User: The target is DNA polymerase III subunit beta from Sphingomonadales, possibly just one domain: MDTQTVISRLRKNKRQLRAAGLREISLFGSTATGKQSDTSDVDLAVRLDDVANLDLFRFAALTEKVRHLLGTPVDIVVEPARNPRIQEQINRDRLRVF

The starting antibody Fv is: VH: EVQLVESGGGLVQPGGSLRLSCAASEFTLSGKIMSWVRQAPGKGLEWVSVILNKYSTYYADSVKGRFTISRDNSKNTLYLQMNSLRAEDTGVYYCARRGGRALKYWGQGTLVTVSS VL: DIQMTQSPSSLSASVGDRVTITCQASQDLGKYVNWYQQKPGKAPKLLIFDASTLQTGVPSRFSASGSGTDFTFTISSLQPEDIATYYCHQIVYVPFTFGQGTRLEIK

How does it sit?

Advisor: All structures and binding outcomes here are computational estimates, with nothing measured. Numbering is sequential along each chain; binder residues carry VH or VL, and unprefixed ones are the target's.

VH I33, VH L52, VL I91 and VL F96 surround the target's helical L56, while VH R101, VL Y32, VL I91 and VL V92 meet neighboring F57. In CDR-H2, VH N53 and VH S56 hydrogen-bond to the backbone of strand residue I76, and VH Y55 lies against F28, D43, D75, V77 and I86, hydrogen-bonding to D43.

User: What happens in round 1, with VH R101T and VL V92E?

Advisor: The pair is predicted to diminish binding greatly. Both original residues touch F57, and neither replacement does. The glutamate keeps the backbone hydrogen bond to L56 but brings negative charge beside D55. Lost packing and repulsion may both contribute.

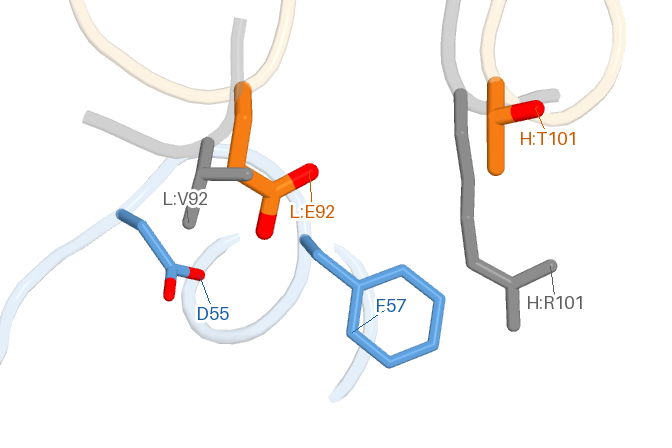
VL V92E and VH R101T near target D55 and F57, with old side chains gray, new ones orange and target residues blue. Throughout, dashed lines are the polar contacts of just the one model drawn; only those that persist from model to model count as bonds in the text.

User: Round 2 tries VH L52N and VL Y93N. How does that fare?

Advisor: It scores far below the starting design, with no reliable placement on the target. VH L52 normally contacts L56 and F59, and VL Y93 rests on the target's N53 and D55. Small, polar asparagines probably replace that packing poorly, though either could be responsible.

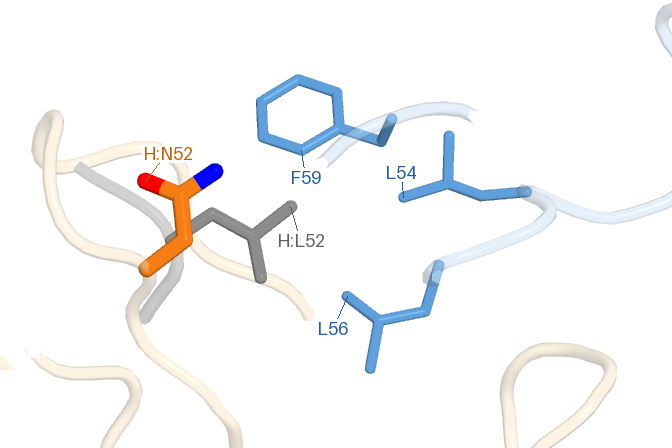
VH L52N overlaid on the earlier pose, with target L54, L56 and F59.

User: And VH N53G, VH Y55D and VH R101K in round 3?

Advisor: This variant ranks far lower, and its position is uncertain. Glycine removes the side chain lying against D75, aspartate would put negative charge near D43 and D75, and lysine alters a partner of F57. Their effects cannot be separated.

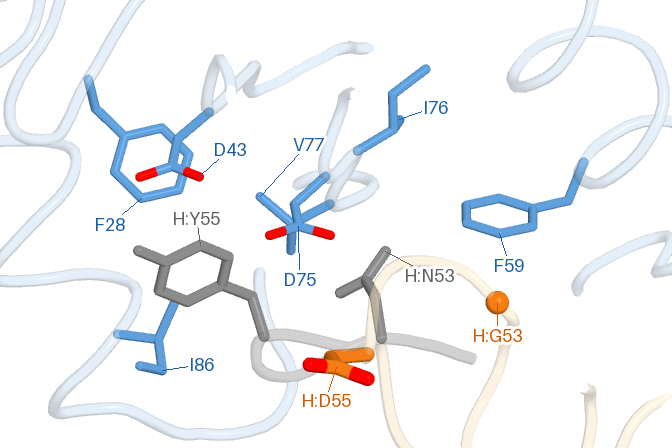
VH Y55D and VH N53G overlaid on the earlier pose, near target F28, D43, D75 and I76.

User: What about round 4, with VH N53D, VH S56I and VH Y58K?

Advisor: The combination is computed to be strongly unfavorable and yields no dependable pose. The first two substitutions change residues that hydrogen-bond to I76, and the third removes a ring touching L54 and R82. Aspartate near D75 and lysine near R82 might both be repelled.

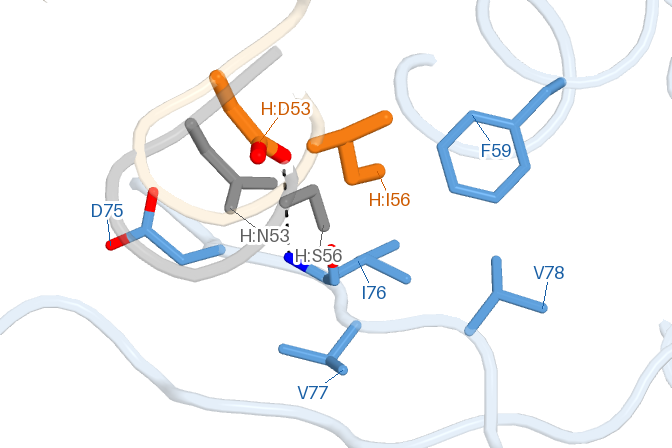
VH N53D and VH S56I beside target D75, I76 and V77.

User: Round 5 combines VH L52Y, VH Y55V and VH R98Y. What follows?

Advisor: It is predicted to bind much worse, without a clear docking position. Valine probably cannot span the pocket VH Y55 fills. The new tyrosines may crowd the helix, where VH L52 meets L56 and F59 and VH R98 grazes L56 and A60.

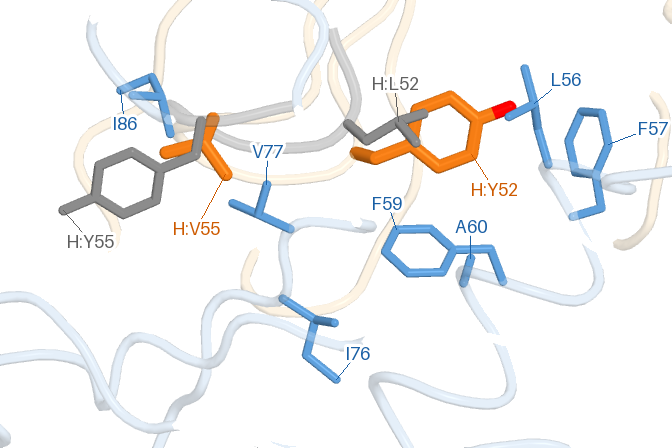
VH Y55V and VH L52Y among target L56, F59, V77 and I86.

User: How do VH R101N, VL I91V and VL Y93A do in round 6?

Advisor: They score below the starting design. The asparagine still touches F57, but the shorter valine keeps only L56, and alanine gives up D55 and just brushes the target's N53 and L54. Elsewhere, VH R98 gains L56, VH L52 loses it, and VL V92 loses its hydrogen bond and F57 contact. This suggests a looser grip on the helix.

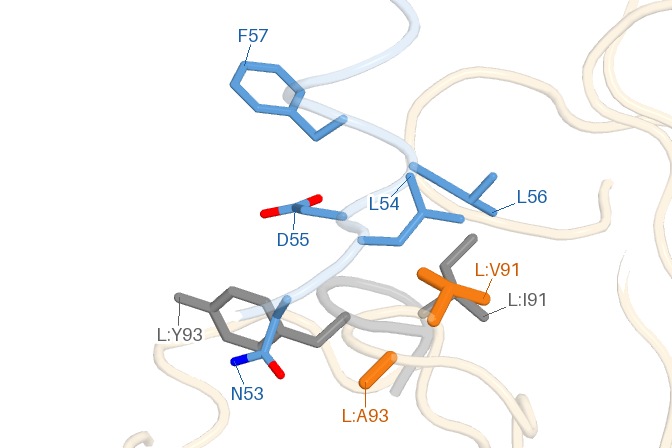
VL I91V and VL Y93A alongside target N53, D55, L56 and F57.

User: What does VL V92L do alone in round 7?

Advisor: It is predicted to boost binding and becomes the best design so far. Leucine preserves the F57 contact and the backbone bond to L56 while also reaching D55. Its extra length apparently outweighs the loss of VL V94's packing and backbone hydrogen bond with L54.

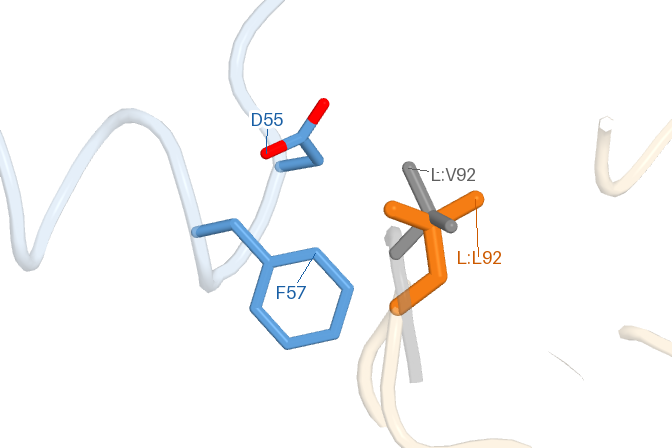
VL V92L next to target D55 and F57.

User: Round 8 adds VH Y55T to that design. What is the result?

Advisor: It ranks far lower than the best design so far, and no trustworthy pose emerges. This substitution isolates the tyrosine's importance. Threonine also has a hydroxyl, but is probably too short to reach D43 or fill the space among F28, V77 and I86.

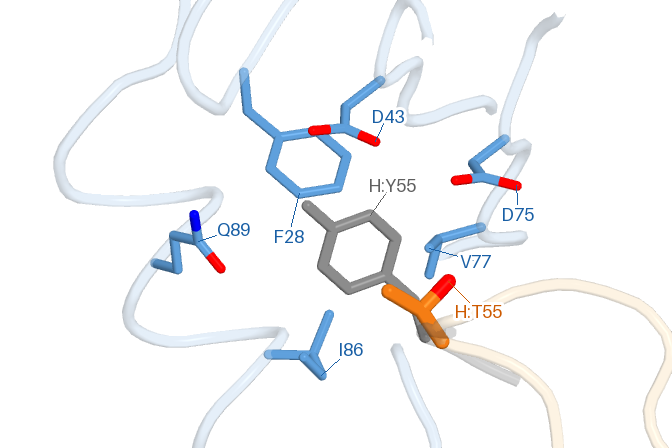
VH Y55T with target F28, D43, D75, V77 and I86.

User: And VL L92T in round 9?

Advisor: That is computed to be unfavorable, so leucine stays. Threonine retains the backbone bond to L56 but loses D55 and F57. VL Y32 also leaves F57, and VL I91 leaves L56, suggesting that this side chain helps seat its neighbors.

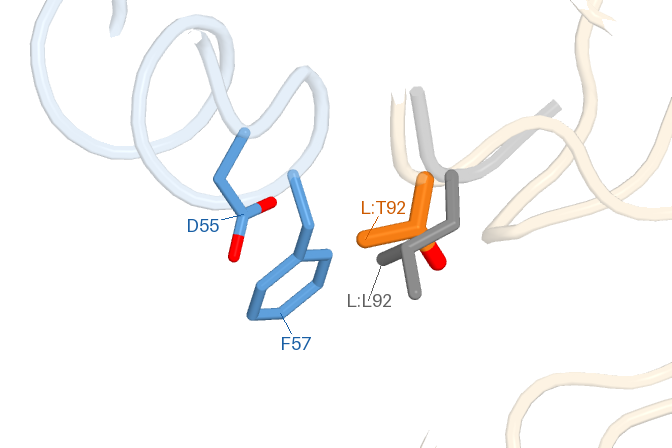
VL L92T beside target D55 and F57.

User: Where do VH L52R, VH Y55F and VL Y32P land in round 10?

Advisor: They score far below the best design so far, with the binding arrangement unresolved. Arginine would put charge against hydrophobic L56 and F59, phenylalanine lacks the hydroxyl for D43, and proline removes an aromatic partner of F57. With all three changed, the hydroxyl's own value remains unknown.

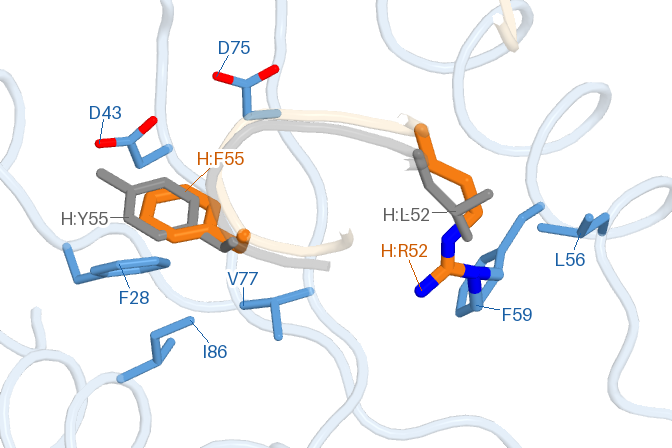
VH Y55F and VH L52R near target F28, D43, L56 and F59.

User: What comes of VH S30R and VH R98K in round 11?

Advisor: The pair is predicted to bind better, and both carry forward. Where serine has no lasting contact, arginine forms a salt bridge with D41, hydrogen-bonds to the T39 backbone and touches P73. In CDR-H3, lysine lies against L56 and F57, whereas the old arginine only skims L56 and A60. Either the added reach to an acidic loop or the closer helix packing could explain the gain.

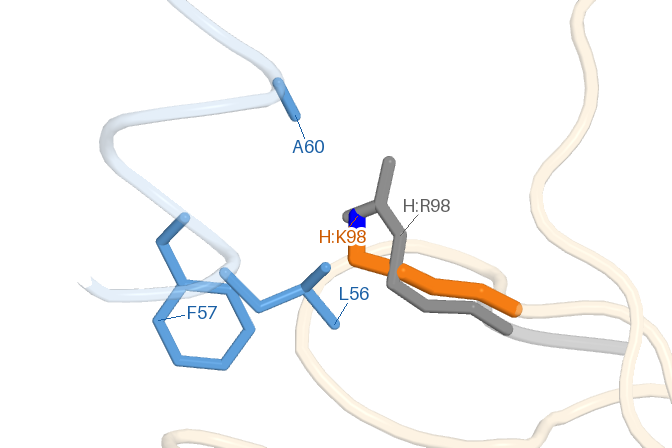
VH R98K with target L56, F57 and A60.

User: Round 12 brings VH K54R, VH R101G and VL L92F. How does it compare?

Advisor: It ranks far lower than the round 11 design and cannot be placed reliably. Glycine removes a side chain touching F57, phenylalanine may be too bulky beside D55 and F57, and arginine replaces a lysine at the fringe of D43 and D75. No single cause is established.

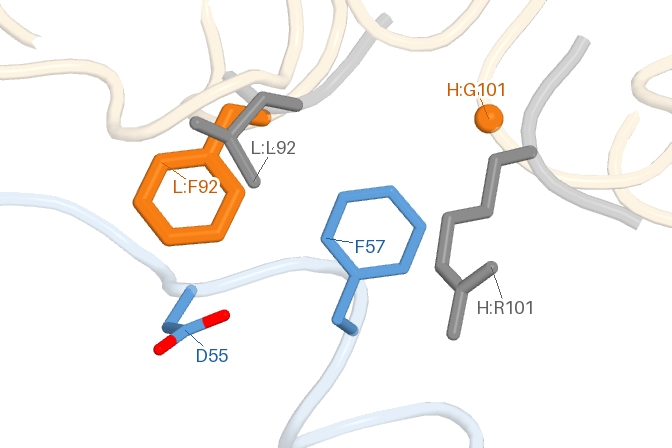
VL L92F and VH R101G around target D55 and F57.

User: What about VH G31H, VH S56T and VL L92K in round 13?

Advisor: Together they are predicted to boost binding, giving a new best design so far. Histidine hydrogen-bonds to D41 and rests against it and P73, where glycine has no steady partner. Lysine keeps leucine's contacts and adds a salt bridge with D55. Threonine, like the serine by this stage, only grazes I76. The new bonds to acidic residues are plausible contributors, though neither is tested alone.

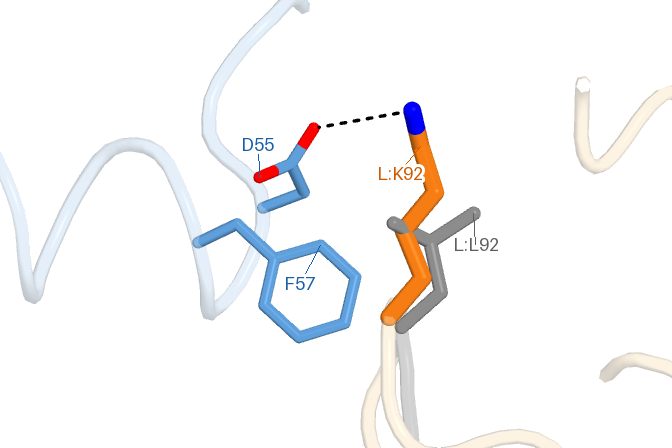
VL L92K alongside target D55 and F57.

User: How does VL Y32W fare in round 14?

Advisor: It scores below the round 13 design, so tyrosine stays. Both rings lie against F57, and the contacts do not explain the difference.

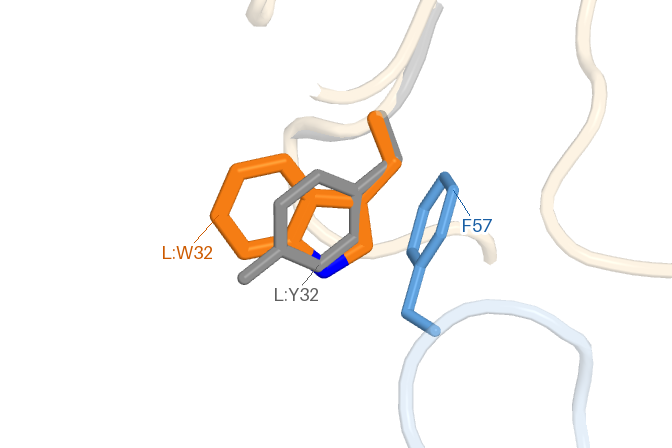
VL Y32W next to target F57.

User: And VH K54N in round 15?

Advisor: This substitution is predicted to diminish binding sharply, leaving no credible pose. The lysine makes only glancing contact with D43 and D75, so packing hardly explains it. Its charge may complement those aspartates, or it may support the loop's shape. Arginine keeps the charge in round 12, but the accompanying substitutions obscure its effect.

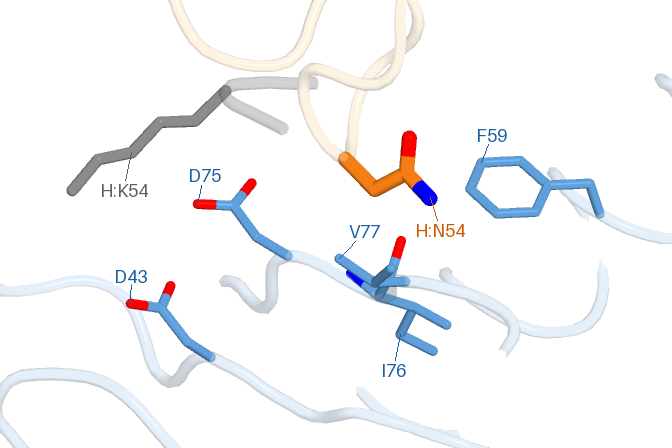
VH K54N overlaid on the earlier pose, near target D43, D75 and I76.

User: Round 16 pairs VH R101N with VL K92L. What happens?

Advisor: The variant is predicted to bind worse than the best design so far. Asparagine still meets F57, and leucine keeps the packing and backbone bond, but the D55 salt bridge disappears. That fits a preference for lysine, although the VH substitution may also matter.

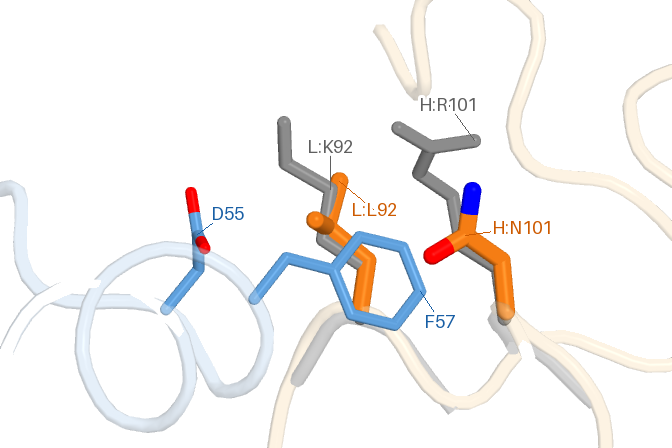
VL K92L and VH R101N with target D55 and F57.

User: Which design comes out best overall?

Advisor: The round 13 design, which ranks far higher than the start and has a confidently predicted interface. It carries VH S30R, VH G31H, VH S56T, VH R98K and VL V92K.

Its sequence is: VH: EVQLVESGGGLVQPGGSLRLSCAASEFTLRHKIMSWVRQAPGKGLEWVSVILNKYTTYYADSVKGRFTISRDNSKNTLYLQMNSLRAEDTGVYYCARKGGRALKYWGQGTLVTVSS VL: DIQMTQSPSSLSASVGDRVTITCQASQDLGKYVNWYQQKPGKAPKLLIFDASTLQTGVPSRFSASGSGTDFTFTISSLQPEDIATYYCHQIKYVPFTFGQGTRLEIK

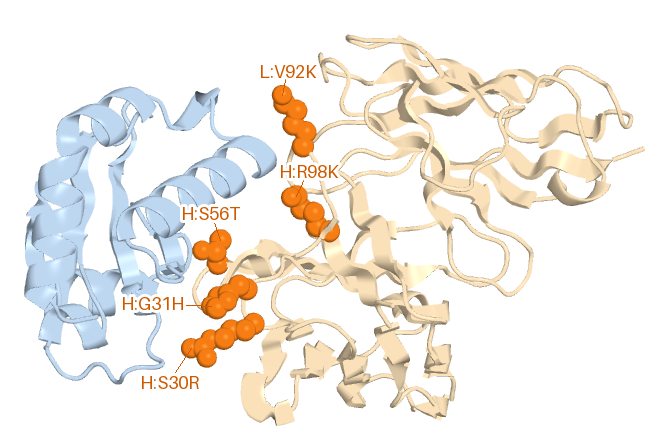
The whole final complex, with the target pale blue, the binder pale orange and side chains that differ from the start as orange spheres.

User: What does this target want from a binder?

Advisor: The predictions favor close packing around L56 and F57, supplied by hydrophobic VH L52, VL Y32, VL I91 and VL F96 and the long side chains of VH K98 and VH R101. At the strands, they favor tyrosine at VH 55, filling the pocket and bonding to D43, with lysine at VH 54. The best design also keeps VH N53 bonded to the I76 backbone.

Around this core, favored designs offer positive charges and hydrogen-bond donors to aspartates: VH R30 and VH H31 to D41, and VL K92 to D55, though these arrive in combinations. VL 92 appears to suit a long, nonaromatic side chain that reaches both D55 and F57.

The single substitutions argue against threonine at VH 55 or VL 92, asparagine at VH 54 and tryptophan at VL 32. Less directly, the predictions discourage trimming side chains around L56 and F57 or placing acidic residues beside D43, D55 and D75.